Substitutions in a minibinder designed against a bacterial carboxypeptidase regulatory-like domain-containing protein

The target is a bacterial carboxypeptidase regulatory-like domain-containing protein, with the sequence MAESVCVVVHFLDGSLLKGTTRDFRPNCSSFHLIPADGTSPVEVLCRHLKAIFFVKDLAGKRQRRDIRGFLAAPGKTEQGLKISVLFKDGEFLCGHSLTYAADREGFFMFPADPGSNNIRIYVNKSAAVEIKAGPGADVLARQMLRKRTA

The starting binder is NLKKEAKKILKNAKSKKALLKAFEKIFKILEKKGISKALLKKFKQAKKVMKKMSFKHAYQQMKDYIDMLLDDQ

Structure prediction before any mutation:
């Protein structure tokens, strides 16, 4: 039996739900979310997902924005393949993945920012316009930083 | 099968300390069964990340990785 974990579920339609889940599995057709506002459990259809953010705190960090991009000095404790994801809705994530594969519908990644409230993120590949791995992940991250600062 | 065996070992872990012990047991079984060195490395890397997680998140991560990485083993 899995423990209940805090998540923020983002949907393809742009909506989100915050709460806890204990029955999410990769490759599931659906799972249940217990909303943080105390309302009844919601069945979430996995085909509707953009991403699931597994979080330390459902309230987040109001005065902190995650670092966008990879750290200049790679840490020896960074684990997995560099991954950058540009979603169809314009959101950009970068980090590392131990589960990314070309033939999987989704994968988990760890944010590059060590101070992130996000512990790990499940990404639905169909929600992304671009996914780059390895050196290409660095290139995409640099491109996205230029767009923001320009 | 291997996925079921690993999940059975995992399900009794009730603390992060017990979860790390369960991981070592699972890892030894995977080594004995001849799982690829590349896949074993991914489990070792997952362990390093688990140390920074709460028990609840670490448990769920191990379960997810067993499901995704040991499919059809």
């Amino acid at each position: 039996m899995a423990e209940s974990v805090c998540v923020v579920v983002h949907f393809l339609d742009g909506s989100l739900l915050k709460g806890t889940t204990r029955d999410f599995r990769p490759n599931c057709s659906s799972f249940h979310l217990i909303p943080a506002d105390g309302t009844s459990p919601v069945e979430v259809l996995c085909r509707h997902l953009k991403a699931i953010f597994f979080v330390k705190d459902l309230a987040g960090k109001r005065q902190r924005r995650d670092i966008r991009g990879f750290l200049a000095a790679p840490g020896k404790t960074e684990q997995g393949l560099k991954i950058s994801v540009l979603f169809k809705d314009g959101e950009f994530l970068c980090g590392h993945s131990l589960t990314y594969a070309a033939d999987r519908e989704g994968f988990f990644m760890f944010p590059a920012d060590p101070g992130s409230n996000n512990i790990r993120i499940y990404v639905n590949k169909s929600a992304a316009v671009e996914i780059k791995a390895g050196p290409g992940a660095d290139v995409l991250a640099r491109q996205m930083l230029r767009k923001r600062t320009a | 099968n291997l996925k079921k065996e690993a999940k059975k070992i995992l399900k009794n872990a009730k603390s992060k300390k017990a979860l790390l012990k369960a991981f070592e047991k699972i890892f030894k079984i995977l080594e004995k069964k001849g799982i690829s060195k590349a896949l074993l490395k991914k489990f070792k890397q997952a362990k390093k990340v688990m140390k920074k997680m709460s028990f609840k998140h670490a448990y769920q991560q191990m379960k997810d990785y067993i499901d995704m990485l040991l499919d059809d083993q």

All structures and outcomes described here are computed predictions, not experimental measurements.

Step 1 makes K56H and M68Q in helix 4 of the starting binder, which serves as the template (the best design so far). Binder Lys56 touches target Glu3, while Met68 rests against target Pro26, Thr99 and Phe108 and forms a backbone hydrogen bond to Arg104. The pair is predicted to compromise binding severely. No reliable pose emerges. A polar amide may suit Met68's largely nonpolar surroundings poorly, but the two effects cannot be separated.

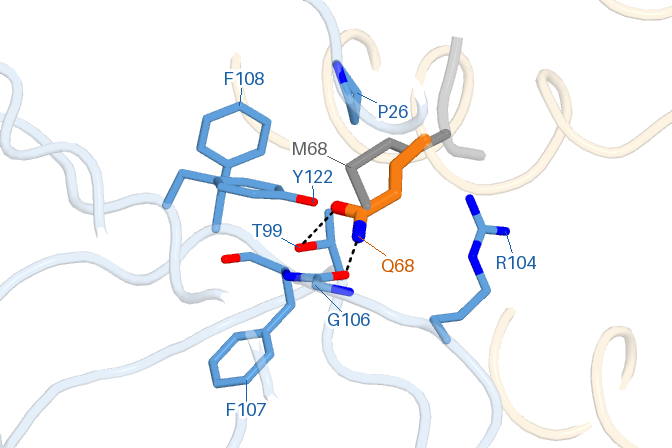
M68Q near target Pro26, Thr99, Arg104 and Phe108, with the old side chain gray, the new one orange and target residues blue. The close-ups each come from a single predicted structure, whose polar contacts are dashed; only those that persist from model to model count as bonds in the text.

Step 2 combines K48E in helix 3 with M53S in the following loop. Lys48 contacts target Gln79, and Met53 contacts target Ile119. This variant is a heavy loser in predicted binding. Its placement becomes uncertain. Serine may be too small to cover Ile119, or glutamate may be repelled by the target's Glu78.

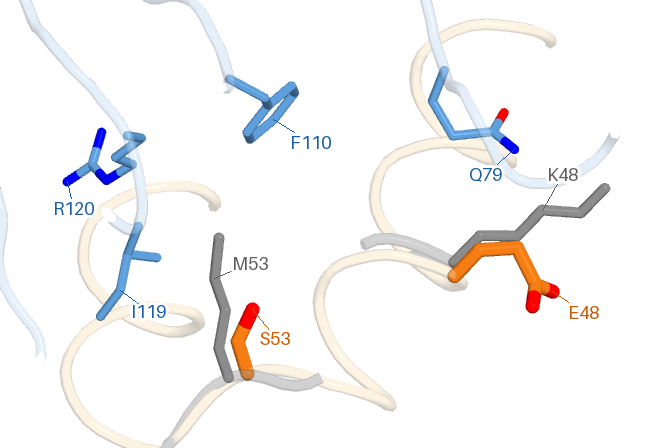
M53S and K48E laid onto the earlier pose, with target Gln79, Phe110, Ile119 and Arg120.

Step 3 pairs K48Y with D67R in helix 4. Lys48 lies against target Gln79, and Asp67 forms a salt bridge with target Arg25. Relative to the template, the modelled binder is far poorer. Tyr48 meets Glu78 instead, and Arg67 lies against Arg25. Replacing an attractive charge pair with a repulsive one is a plausible cause, though tyrosine may contribute.

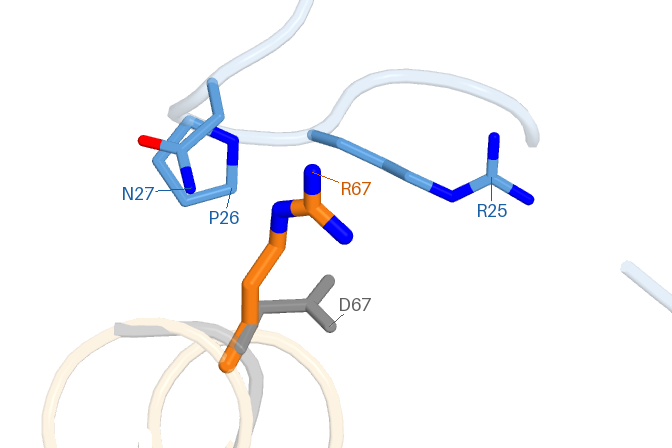
D67R beside target Arg25, Pro26 and Asn27.

Step 4 introduces Q45I in helix 3, where glutamine touches target Gln79 and Leu98. The substitution is predicted to boost binding, and the variant becomes the template. Ile45 keeps these contacts and adds Glu78. Binder Tyr65 gains target Phe110, while Lys48 and Val49 leave Gln79. A branched hydrocarbon probably fits Leu98 and the aliphatic parts of the polar side chains better than an amide does.

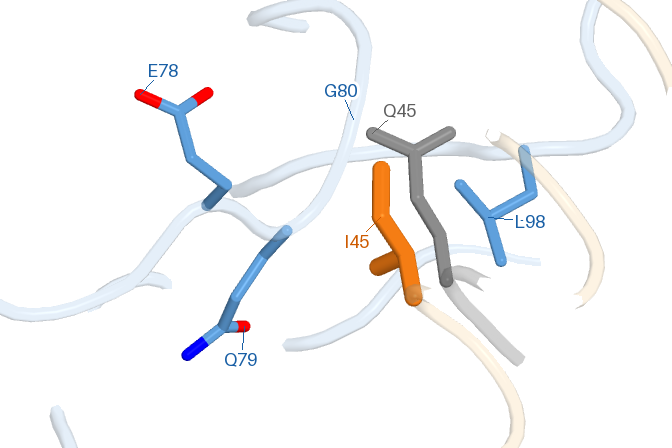
Q45I among target Glu78, Gln79, Gly80 and Leu98.

Step 5 makes A46L in helix 3 and Q61E and D64E in helix 4. Ala46 grazes target Leu98, and Gln61 touches target Phe110 and Arg120. Asp64 sits against target Pro26 and Phe108 and pairs ionically with Arg120. The set counts as a large loss in computed binding. The model cannot place the variant with confidence. Adjacent glutamates may fit poorly around Arg120, but this step singles out no substitution.

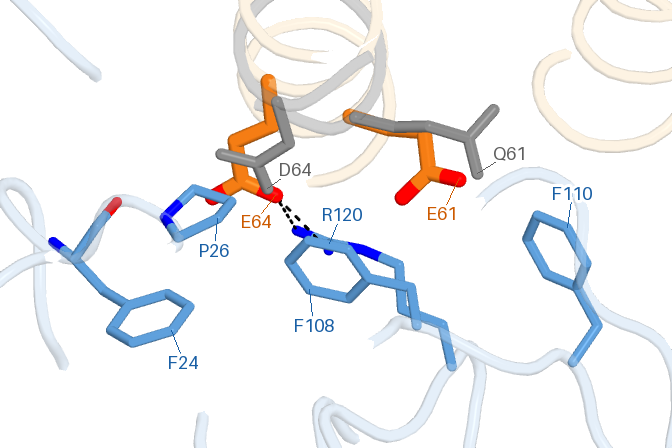
D64E and Q61E with target Pro26, Phe108, Phe110 and Arg120.

Step 6 tests D64H alone, replacing the aspartate that contacts target Pro26, Phe108 and Arg120. Compared with the template, the variant is expected to be a much poorer binder. No dependable pose results, probably because a bulkier, mostly uncharged ring cannot reproduce the salt bridge.

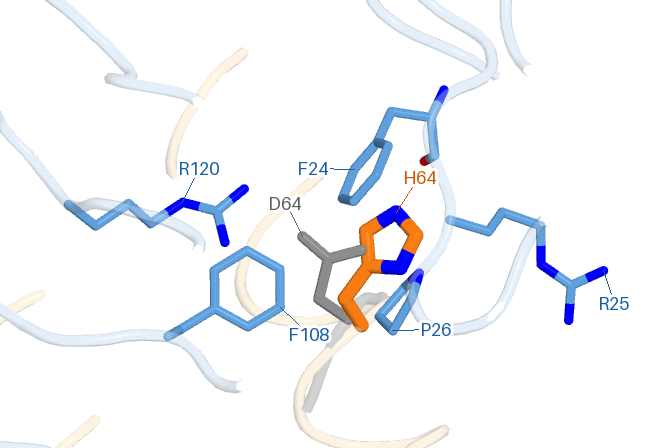
D64H laid onto the earlier pose, near target Pro26, Phe108 and Arg120.

Step 7 makes Y65H and D67E in helix 4. Tyr65 spans target Leu98, Thr99, Phe108 and Phe110, and Asp67 pairs with target Arg25. The substitutions appear to improve predicted binding, and both enter the template. His65 only brushes Leu98, Thr99 and Phe110, while Glu67 keeps the salt bridge and reaches Pro26. The longer acid may supply the gain, or the smaller ring may ease crowding.

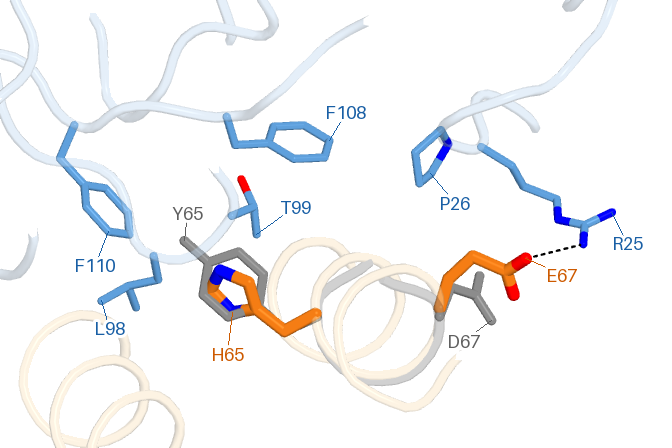
Y65H and D67E with target Arg25, Pro26, Leu98, Thr99, Phe108 and Phe110.

Step 8 combines A46L, K48R and K56A. Ala46 and Lys48 lightly touch target Leu98 and Thr77, respectively, and Lys56 contacts target Glu3. The combination is a winner in modelled binding and becomes the template. Leu46 settles on Leu98, Arg48 contacts Thr77 and hydrogen-bonds to the Glu78 backbone, and Ala56 skims Ser4 and Val5. Binder Lys42 gains a hydrogen bond to the Leu98 backbone, and His65 closes on Leu98 and Thr99. Firmer anchoring of helix 3 is a likely explanation, although no single substitution can be credited.

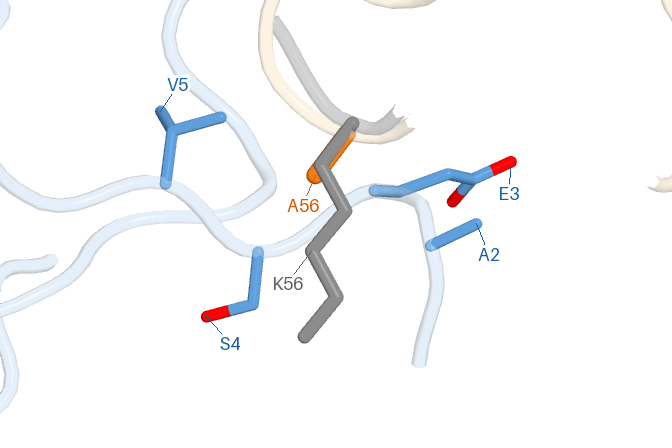
K56A near target Ala2, Glu3, Ser4 and Val5.

Step 9 introduces K41N in helix 3, where lysine makes only glancing contact with target Glu78. Relative to the template, the predicted binder is about equivalent, so the template stands. Asparagine is just as loosely engaged, suggesting that the positive charge contributes little here.

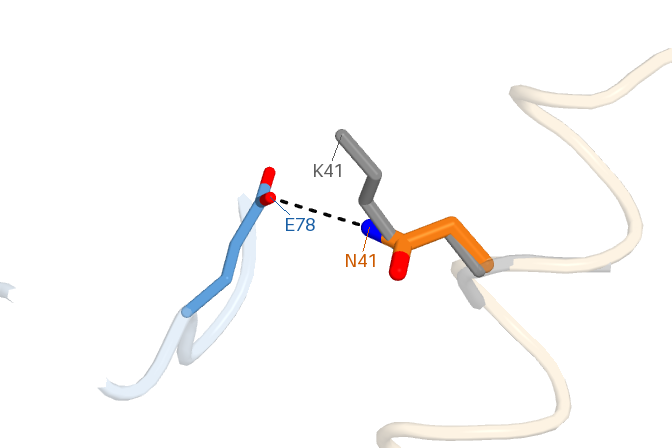
K41N beside target Glu78.

Step 10 makes Y59F in helix 4, where tyrosine rests on target Glu3. The change appears neutral in the predictions and is not kept. Phenylalanine preserves the contact, so the hydroxyl seems dispensable.

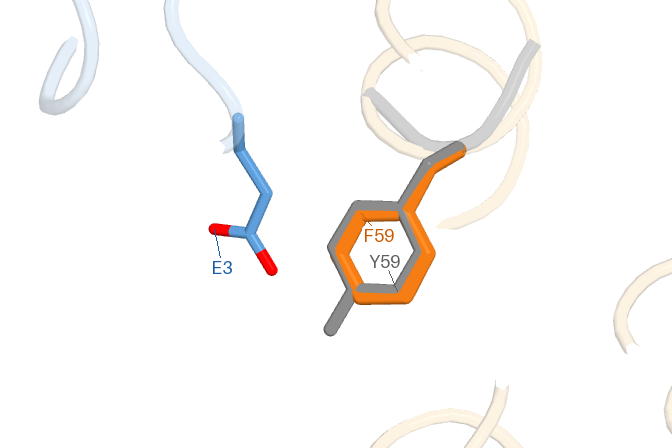
Y59F beside target Glu3.

Step 11 pairs F55I with E67D in helix 4. Phe55 has no persistent target contact. In the current template, Glu67 lies against target Pro26 without a steady salt bridge to Arg25. The pair is a loser in predicted binding. Ile55 grazes target Glu3, and Asp67 scarcely reaches Pro26. This fits a preference for the longer acid, but replacing Phe55 could also disturb the binder's own packing.

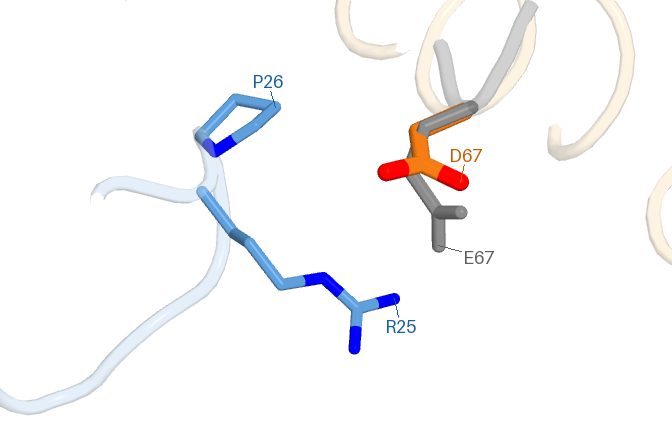
E67D near target Arg25 and Pro26.

Step 12 makes L39I at a helix 3 position that does not consistently meet the target. The variant and the template are computed to be comparable binders, and leucine stays. Isoleucine also remains off the interface, which likely explains the tolerance.

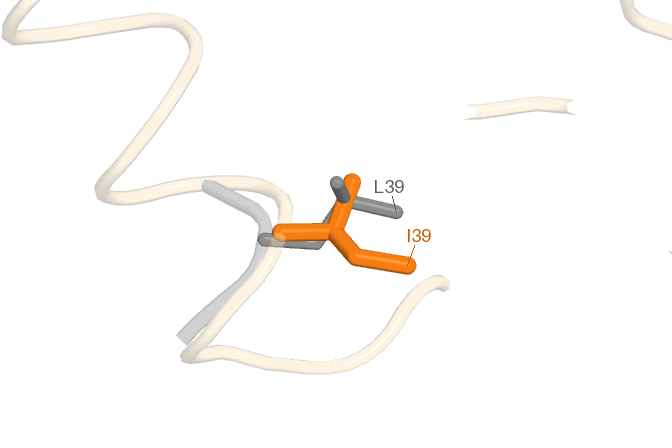
L39I, with no target residue close enough to be drawn.

Step 13 introduces V49I in helix 3, where valine contacts target Phe110. Predicted binding appears essentially unchanged, and valine is retained. Isoleucine keeps the contact, and binder Lys41 gains a salt bridge with target Glu78 without evident benefit. Either branched hydrocarbon seems adequate against the ring.

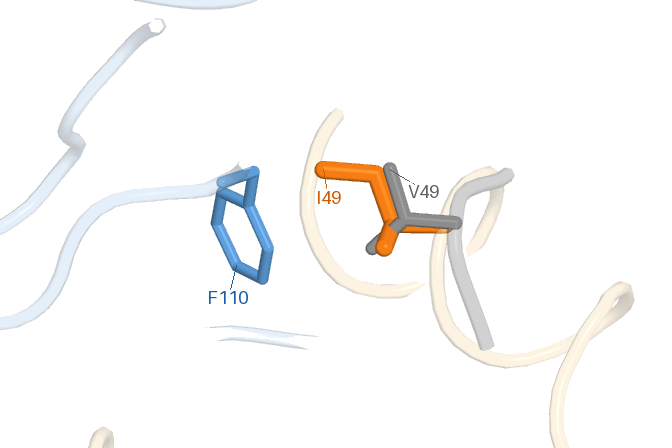
V49I beside target Phe110.

Step 14 tests I45T, replacing the isoleucine that touches target Glu78, Gln79 and Leu98. This counts as a loss in modelled binding. Threonine keeps Gln79 and Leu98 but misses Glu78, as glutamine did. The site appears to prefer a fully nonpolar side chain with enough bulk to span it.

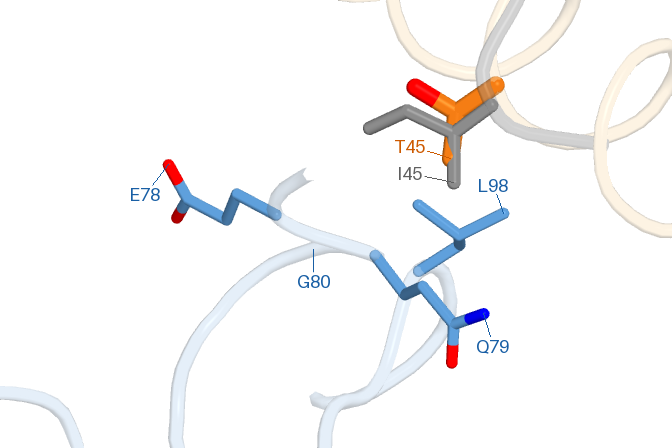
I45T among target Glu78, Gln79, Gly80 and Leu98.

Step 15 makes D64S, replacing the aspartate that lies on target Pro26 and Phe108 and pairs with Arg120. Against the template, the predicted binder is far poorer. No well-defined pose is found. Serine is small and polar but uncharged, so avoiding bulk seems insufficient without the carboxylate.

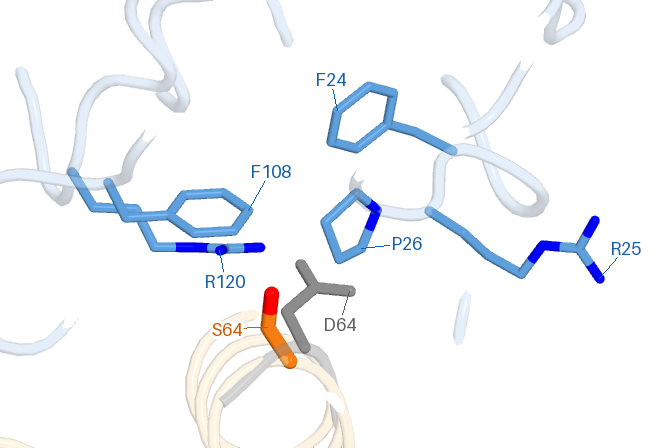
D64S laid onto the earlier pose, near target Pro26, Phe108 and Arg120.

Step 16 makes D64E alone, lengthening the acid that meets target Pro26, Phe108 and Arg120. It is predicted to impair binding severely. The pose is again unreliable although the charge is conserved, suggesting that an extra methylene misplaces the carboxylate. This substitution could by itself account for step 5.

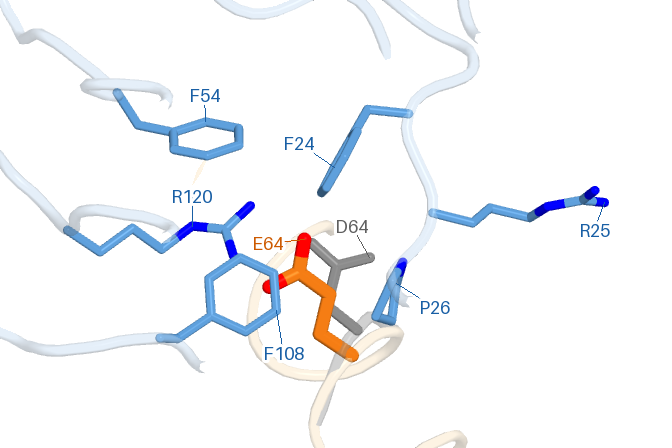
D64E laid onto the earlier pose, near target Pro26, Phe54, Phe108 and Arg120.

Step 17 introduces D64F at the same site between target Pro26, Phe108 and Arg120. It is a heavy loser in computed binding. Phe64 contacts Phe24, Pro26 and Phe108, but the salt bridge is gone. Binder His57 loses its hydrogen bond to the target Val55 backbone, and His65 leaves Phe108. Binder Gln60 now hydrogen-bonds to Arg120 and Glu67 pairs with Arg25, yet neither these links nor the aromatic packing seem to replace a short acid.

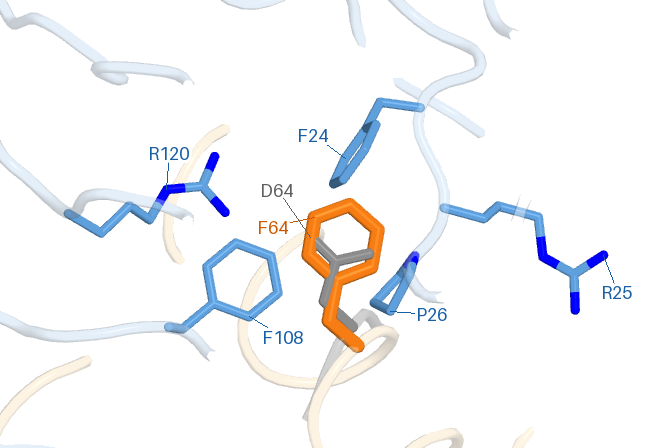
D64F among target Phe24, Pro26, Phe108 and Arg120.

Step 18 combines I45N and R48K. Ile45 contacts target Glu78, Gln79 and Leu98, while Arg48 touches target Thr77 and hydrogen-bonds to the Glu78 backbone. Relative to the template, the modelled binder is much poorer. The pose shifts, Asn45 only grazes Leu98, and Lys48 disengages. Binder Lys42 and Leu46 also lose Leu98, although Val49 gains it and Lys42 finds the Tyr100 backbone. Together the substitutions probably loosen the hold of helix 3.

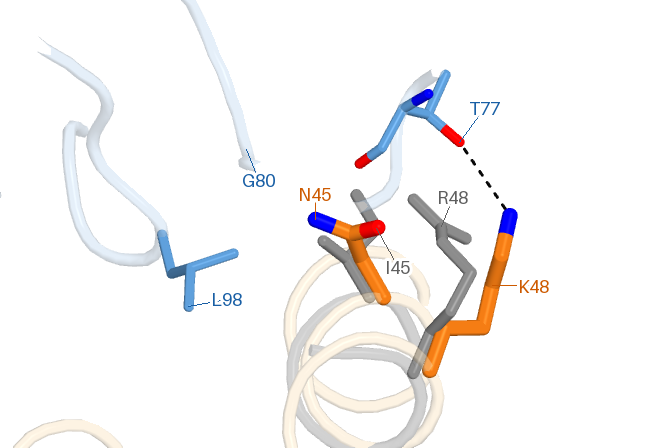
I45N and R48K with target Thr77, Gly80 and Leu98, the old binder laid onto the new pose.

The best design is that of step 8, carrying Q45I, A46L, K48R, K56A, Y65H and D67E. It has a confidently modelled interface and is predicted to bind far better than the starting binder. Its sequence is NLKKEAKKILKNAKSKKALLKAFEKIFKILEKKGISKALLKKFKILKRVMKKMSFAHAYQQMKDHIEMLLDDQ

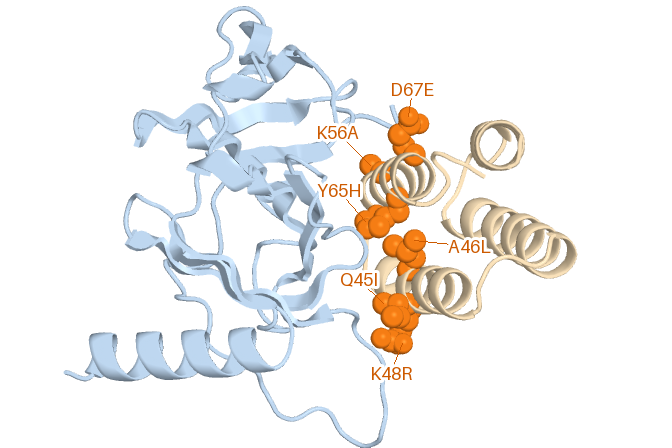
The whole final complex, with the target pale blue, the binder pale orange and side chains that differ from the start as orange spheres.

The predictions most clearly favor aspartate at binder position 64, paired with target Arg120 beside Pro26 and Phe108. Histidine, serine, phenylalanine and even glutamate are strongly disfavored there. In helix 3 they favor isoleucine at position 45 over polar side chains, and valine or isoleucine at 49 against target Phe110. Leu46 on target Leu98, Arg48 at the Glu78 backbone and Ala56 are supported only as a group. Likewise, His65 over target Leu98, Thr99 and Phe108 is supported together with Glu67 on Pro26.

Binder Met53 and Met68 cover nonpolar target surface, at Phe110 and Ile119 and at Pro26 and Phe108, respectively. Polar replacements at either position, and a positive charge at 67 facing target Arg25, seem best avoided, though each was tried only alongside another substitution. Binder Lys42, His57 and Gln60 hydrogen-bond to the target backbone at Leu98, Val55 and Phe24, but were never varied. Positions 39, 41 and 59 tolerate the modest changes tried, with no predicted gain.